The starting design is a 65-residue minibinder of three helices, set against 2-C-methyl-D-erythritol 4-phosphate cytidylyltransferase from Planctomycetota.

Target sequence: MSKFAVILPAAGSSSRFKLQPRKKPFVEIAGRAVWLRAADPFLNHPQVVQVIVVISPADHDWFREQYAPHLAFQNIDVVLGGAERADSVGNALARLKPEVEYIAVHDAARPVLAVEWVNRVFAAAERDGAALLATPITSTIKRASAEGRVVETVPRAGLWAAQTPQVFRRGVLEEAYARRGDLQPTDEASLVEALGHPVTLVEGSPLNIKITAHEDLQFAELALQALPKPSTLSRLHPFRDDPETGLPSTAADR

Starting design: DIEKFMRIFEEILRNELENAEDSEAGEERIEQLFENFEKFMKKNFPGFEEELKGYIEYLKELLAR

Modelled complex:
């Protein structure tokens, strides 16, 4: 079984949402941080042997303190980010375990991700060396002027909106990073394209949104409820939703 | 806060069980989760090792039905 590492870039200069005190990946949906929800399908995935979250130097100490039990219990590695996305991903590449064969890069701000989509894009990357989730463009596309007027209608045939995960054979992505020079692309696939290596489109979902505005949180919460769930094991009953019966009564009163 | 960390662990364990494959690999991930929890709690709360051991045994007994 091929061994994957997953890199979650969360070091970008994310603006805070208006009316929210936290950066976008650290905002919560139903009591769980966006970045953790983005990581969940990988943390439970049998092919994933390493999960790396990339955190800006400014957020590092706070992040490690805030999420110490999650990092420890689920073996999540923290790597310091660089000036730009490509620098941050490059820093994570330097920390890959020796046994890692494939690398997935997934936006920490994409909390709605079905395991079935992960399985399809992983399989495509195993077959073709490079694959990403994407959705075909279904709306008419307009090019705008700086003043906000329509310049033209752009033909949409063959256009797709890229999503993540973007998944690569290790050697392919490492070569792309070694040859990138000063390029600062918006995604990792662009660097692989610059090598002339083909990149396979795998159809994702409109539910796999990137959180960019406050209203996206409400959509993401509903979309999470809409995801297919895996089969439930018969062992789920031992943990009733009653924390008082799940803890020793004498353990903690501080 | 020891009780807070126990609640976080229970939430993570429940999530792992809901998503776990019924396989040797799924069982190994659950065992690794308990080992990580025990190591973390021993390091952060060295005065509570007996209570921690009892709590871990209780959770494992619930899973062993």
């Amino acid at each position: 079984m091929s061994k994957f590492a997953v890199i979650l870039p969360a070091a970008g200069s994310s603006s805070r949402f208006k009316l929210q005190p936290r950066k976008k990946p650290f905002v919560e949906i139903a009591g769980r941080a966006v970045w953790l929800r983005a990581a969940d399908p990988f943390l439970n995935h049998p092919q994933v042997v390493q999960v790396i979250v990339v955190i800006s130097p400014a957020d590092h100490d706070w992040f490690r303190e805030q999420y110490a039990p999650h990092l420890a219990f689920q073996n999540i590695d923290v790597v310091l980010g660089g000036a730009e996305r490509a620098d941050s991903v490059g820093n994570a590449l330097a920390r890959l375990k020796p046994e890692v064969e494939y690398i997935a890069v997934h936006d920490a701000a994409r909390p709605v991700l079905a395991v079935e989509w992960v399985n399809r894009v992983f399989a495509a990357a195993e077959r073709d060396g490079a694959a990403l989730l994407a959705t075909p463009i279904t709306s008419t596309i307009k090019r705008a002027s700086a003043e906000g007027r329509v310049v033209e209608t752009v033909p949409r045939a063959g256009l797709w909106a890229a999503q993540t995960p973007q998944v690569f054979r290790r050697g392919v992505l490492e070569e792309a990073y070694a040859r990138r020079g000063d390029l600062q692309p918006t995604d990792e696939a662009s660097l692989v394209e610059a090598l002339g290596h083909p990149v396979t489109l795998v159809e994702g979902s409109p539910l796999n949104i990137k959180i960019t505005a406050h209203e996206d949180l409400q959509f993401a919460e509903l979309a999470l409820q809409a995801l297919p769930k895996p089969s439930t094991l018969s062992r789920l009953h031992p943990f009733r939703d009653d924390p008082e019966t799940g803890l020793p009564s004498t353990a903690a009163d501080r | 806060d020891i009780e807070k960390f126990m609640r976080i662990f229970e939430e993570i364990l429940r999530n792992e069980l809901e998503n776990a494959e019924d396989s040797e690999a799924g069982e190994e991930r659950i065992e690794q989760l308990f080992e990580n929890f025990e190591k973390f709690m021993k390091k952060n709360f060295p005065g509570f090792e007996e209570e921690l051991k009892g709590y871990i045994e209780y959770l494992k007994e619930l899973l062993a039905r």

The binder's first two helices close around a target helix that carries F73. Binder residues F9, I12, L33, N36, F37 and F40 all touch that ring, while F5 and I8 rest against the target's nearby P69. Binder E16 and N36 hydrogen-bond to target Q74 and N75, respectively, and the third helix reaches the target's C-terminal loop at P238, F239 and L247. All structures and binding outcomes here are computational predictions, not measurements.

The first variant makes the change D22→A in the loop after the binder's first helix, where the aspartate lies against target L233. Predicted binding is stronger, and this variant becomes the parent sequence. The binder shifts, with A22 touching target S231 and T232 and forming a backbone-to-backbone hydrogen bond with S231. Binder E16 also gains a hydrogen bond to target N44. A small, uncharged side chain may let the two backbones approach more closely.

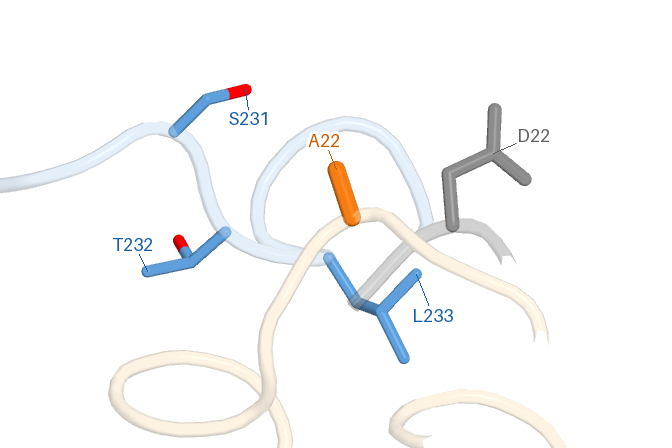
D22→A beside target S231, T232 and L233, with the old side chain in gray, the new one in orange and target residues in blue. Only one of the repeated predictions is pictured each time, with dashes for its possible hydrogen bonds; only those that persist from model to model count as bonds in the text.

E16→K reverses the charge of the first-helix residue that now hydrogen-bonds to target N44 and Q74. The variant is predicted to bind more tightly than the parent sequence, and the change is carried forward. Lysine keeps both partners, lies along Q74 and adds a hydrogen bond to the backbone of target L43, while binder N15 picks up one to N44. The likely advantage is that lysine is longer and can donate to a backbone carbonyl, which a charged glutamate cannot.

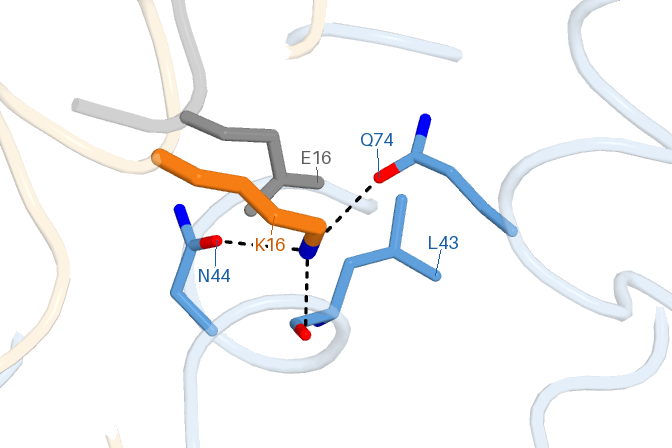
E16→K with target L43, N44 and Q74.

F9→M replaces a first-helix ring that sits against target F73 with a flexible hydrophobic chain. Predicted binding is far weaker, so the parent sequence keeps F9. Methionine only grazes F73, and the neighboring contacts rearrange: binder F5 trades target P69 for F73, I8 loses F73, and K16 loses its hydrogen bond to target Q74. Hydrophobicity alone seems insufficient here without the shape of the phenyl ring.

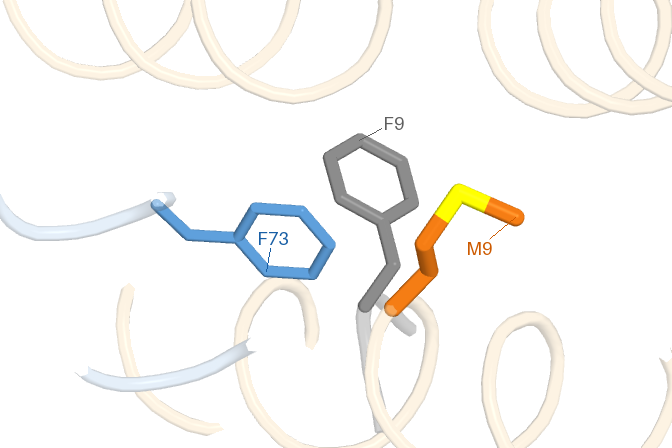
F9→M with target F73.

Farther along the first helix, N15→R alters the asparagine that hydrogen-bonds to target N44. The change is predicted to be neutral and is not kept. Arginine gives up that bond and lies against target R32, bringing like charges together. New contacts from binder L17 to target F239 and from binder N19 to N44 may offset the cost.

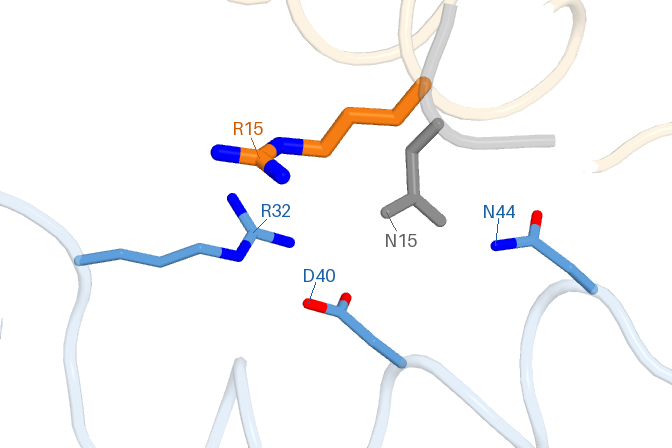
N15→R with target R32, D40 and N44.

N19→A trims a residue at the end of the first helix that only brushes target N44, P230 and T232. Predicted binding is about the same, and the parent sequence stands. Alanine settles against N44, while binder I30 loses touch with target L233. The asparagine's amide appears to contribute little.

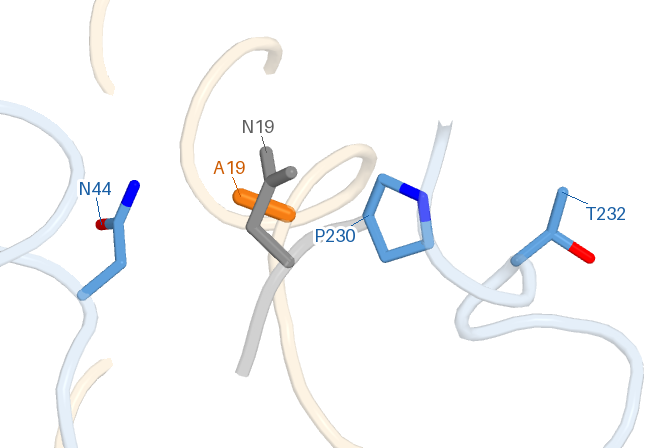
N19→A with target N44, P230 and T232.

F9→Y adds a hydroxyl to the binder ring that contacts target F73. This is computed to be strongly unfavorable and is discarded. Tyrosine still meets F73, but the binder shifts and its K16 loses the hydrogen bond to target Q74. Taken with the methionine variant, this suggests a closely fitted, nonpolar site that accommodates neither a flexible substitute nor an added polar tip.

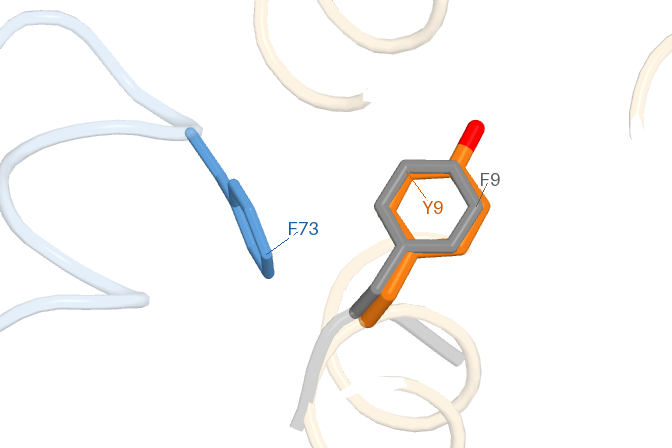
F9→Y with target F73.

G26→M puts a long side chain near the start of the second helix, where glycine makes only glancing contact with target L233. The change is predicted to be beneficial and joins the parent sequence. Methionine reaches target N44 and P46. Elsewhere, binder E10 meets target L247 and binder Y58 meets target P248, although binder I30 leaves L233. The gain plausibly comes from covering the proline ring and adjoining surface, which glycine cannot reach.

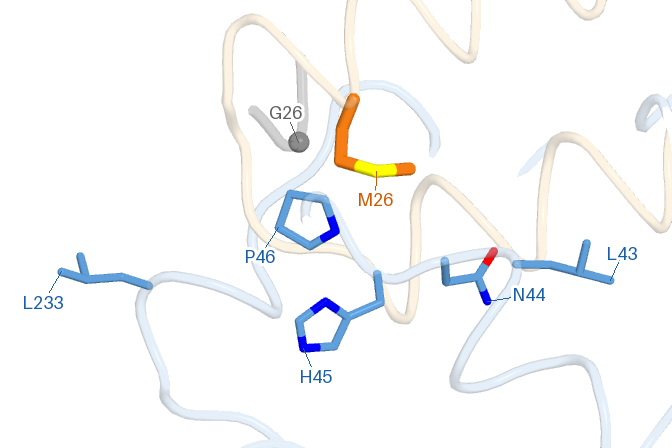
G26→M with target L43, N44, H45, P46 and L233.

Near the binder's N terminus, K4→Y replaces a lysine that has no stable contact with the target. Predicted binding is essentially unchanged from the parent sequence, which retains K4. The tyrosine skims target Q66 and P69, probably too lightly to bury much of its ring.

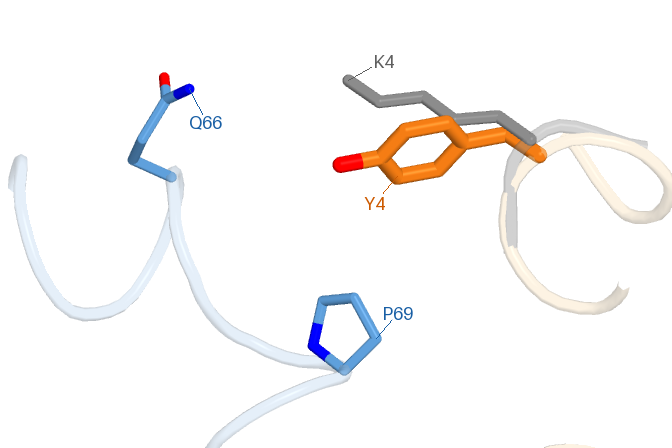
K4→Y with target Q66 and P69.

E11→D shortens an acidic side chain in the first helix that has no consistent target partner. The computed effect is neutral, and the change is left behind. Aspartate finds no partner either. The contacts of binder E10 with target L247 and binder Y58 with target P248 disappear, which suggests that they count for little.

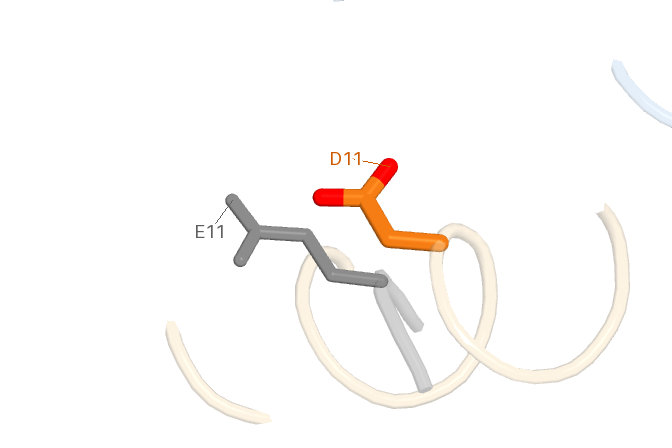
E11→D, with no target residue close enough to be drawn.

N15→W places a bulky aromatic group where the binder's asparagine hydrogen-bonds to target N44. The variant is predicted to bind much more weakly and is dropped. Tryptophan lies against target D40, the bond to N44 is gone, and binder M26 and Y58 lose target P46 and P248, respectively. Arginine also gives up the N44 bond, without a net penalty, so that loss is unlikely to be the whole cause. The rigid indole may instead disturb the fit nearby, including that of M26.

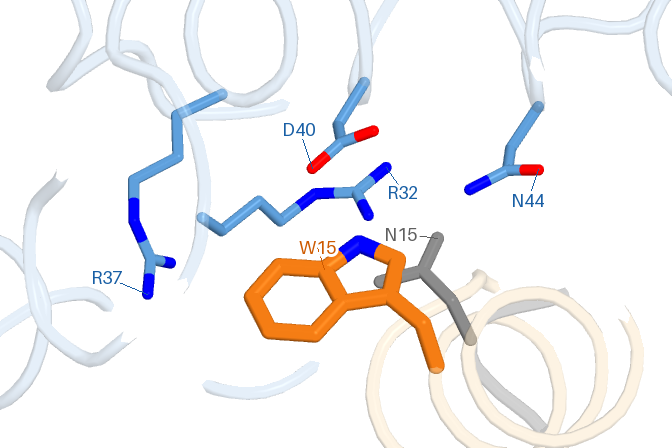
N15→W with target R32, R37, D40 and N44.

E3→P introduces proline at the start of the first helix, in place of a glutamate with no lasting target contact. Predicted binding holds level, and E3 stays. Proline also makes no lasting contact, and binder Y58 loses target P248. Proline is often tolerated in a helix's first turn, where its missing amide hydrogen is not needed, and that may apply here.

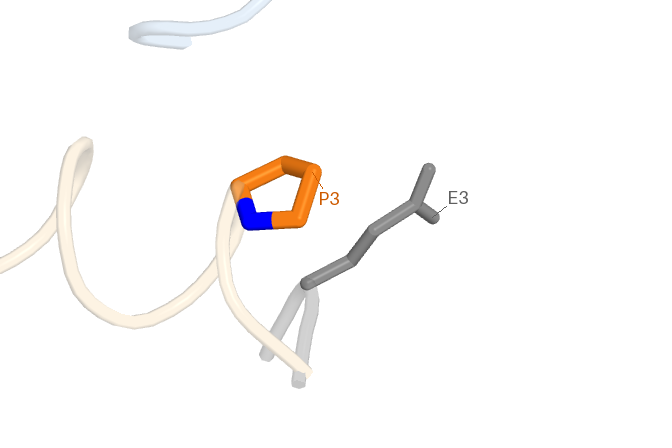
E3→P, with no target residue near enough to be shown.

In the third helix, L59→N puts a polar side chain in place of a leucine that, in the parent sequence, only grazes target P248. The change is predicted to be neutral and is not adopted. Asparagine has no persistent target contact, while backbone hydrogen bonds appear between binder L17 and target T232 and between binder A20 and target L233. Either these compensate or the leucine adds little at this stage.

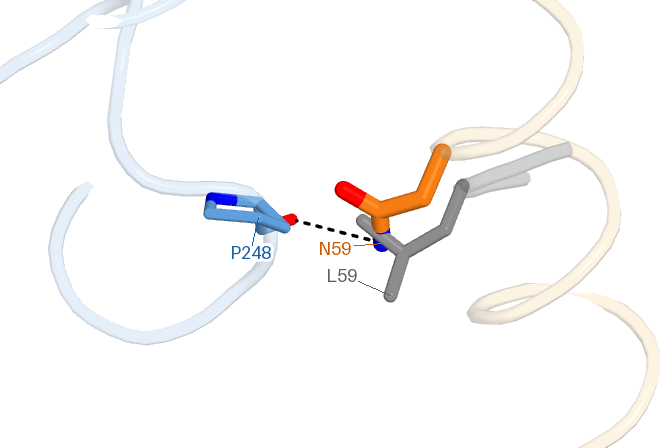
L59→N with target P248.

R14→G removes a first-helix side chain that rests on target L247. The variant is predicted to bind about as tightly as the parent sequence, which is retained. Glycine makes only faint contact with target H237 and F239, and binder E10 also loses L247. Contact with that leucine appears dispensable.

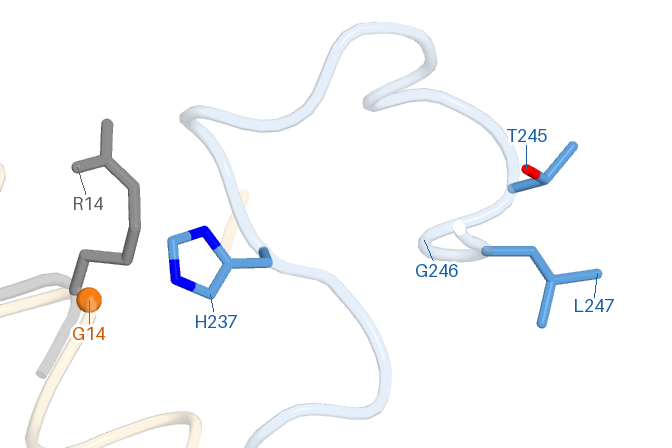
R14→G with target H237, T245, G246 and L247.

R14→S exchanges the same arginine, lying against target L247, for a small polar residue. Predicted binding is again little changed, and R14 remains. Serine just reaches target F239, and binder Y58 loses target P248. Both variants at this position imply that neither arginine's length nor its charge is needed.

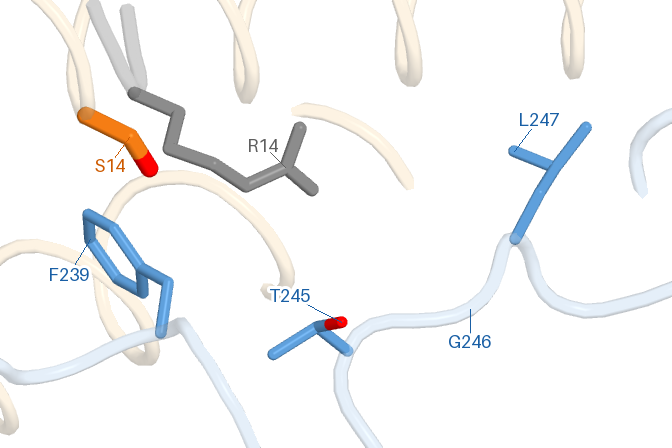
R14→S with target F239, T245, G246 and L247.

L33→E brings a charge into the second helix, where leucine touches target F73. The change is computed to be neither favorable nor unfavorable, and it is not kept. Glutamate only brushes target F73 and Q74, and binder K16 loses its hydrogen bond to Q74. The contacts do not explain this tolerance. The result does suggest that losing the Q74 bond cannot by itself account for the penalties at binder position 9.

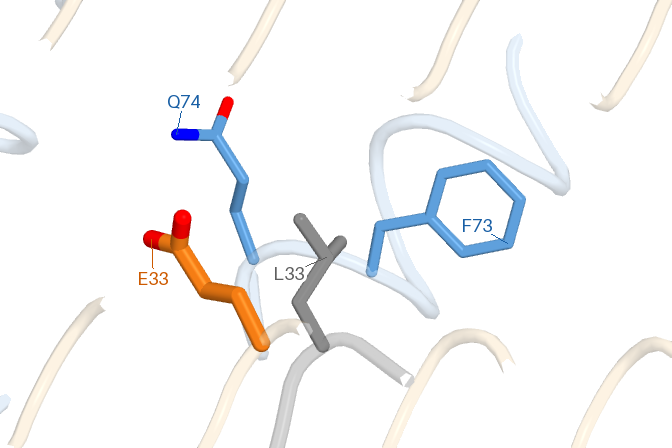
L33→E with target F73 and Q74.

The best design overall is E16→K/D22→A/G26→M. It is predicted to bind far more tightly than the starting design, and its interface is modelled with confidence.

Final design: DIEKFMRIFEEILRNKLENAEASEAMEERIEQLFENFEKFMKKNFPGFEEELKGYIEYLKELLAR

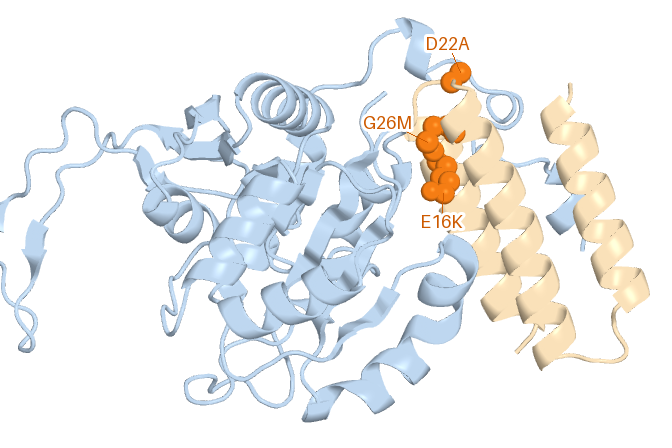
The whole final complex, with the target in pale blue, the binder in pale orange and the side chains of E16→K/D22→A/G26→M as orange spheres.

The predictions favor a binder that surrounds target F73 and the neighboring P69, H70 and A72 with nonpolar side chains, here F5, I8, F9, I12, L33, F37 and F40. Only two of these are varied: position 9 strongly prefers phenylalanine to methionine or tyrosine, whereas position 33 tolerates glutamate. Beside this patch, the target offers backbone groups and amide side chains for hydrogen bonding. Lysine at binder position 16 suits target L43, N44 and Q74. In the final model, binder R29 bonds to the target backbone at L43, H45, P46 and V48, and binder N36 to target A72, F73 and N75, though neither binder residue is tested by a change.

The predictions also favor a small residue such as alanine at binder position 22, next to the target backbone at S231, and a long nonpolar one such as methionine at position 26, over target P46. The changes tried at binder positions 3, 4, 11, 14, 19 and 59 make little computed difference. What the predictions argue against is disturbing the phenylalanine at position 9 or placing a large, rigid ring at position 15.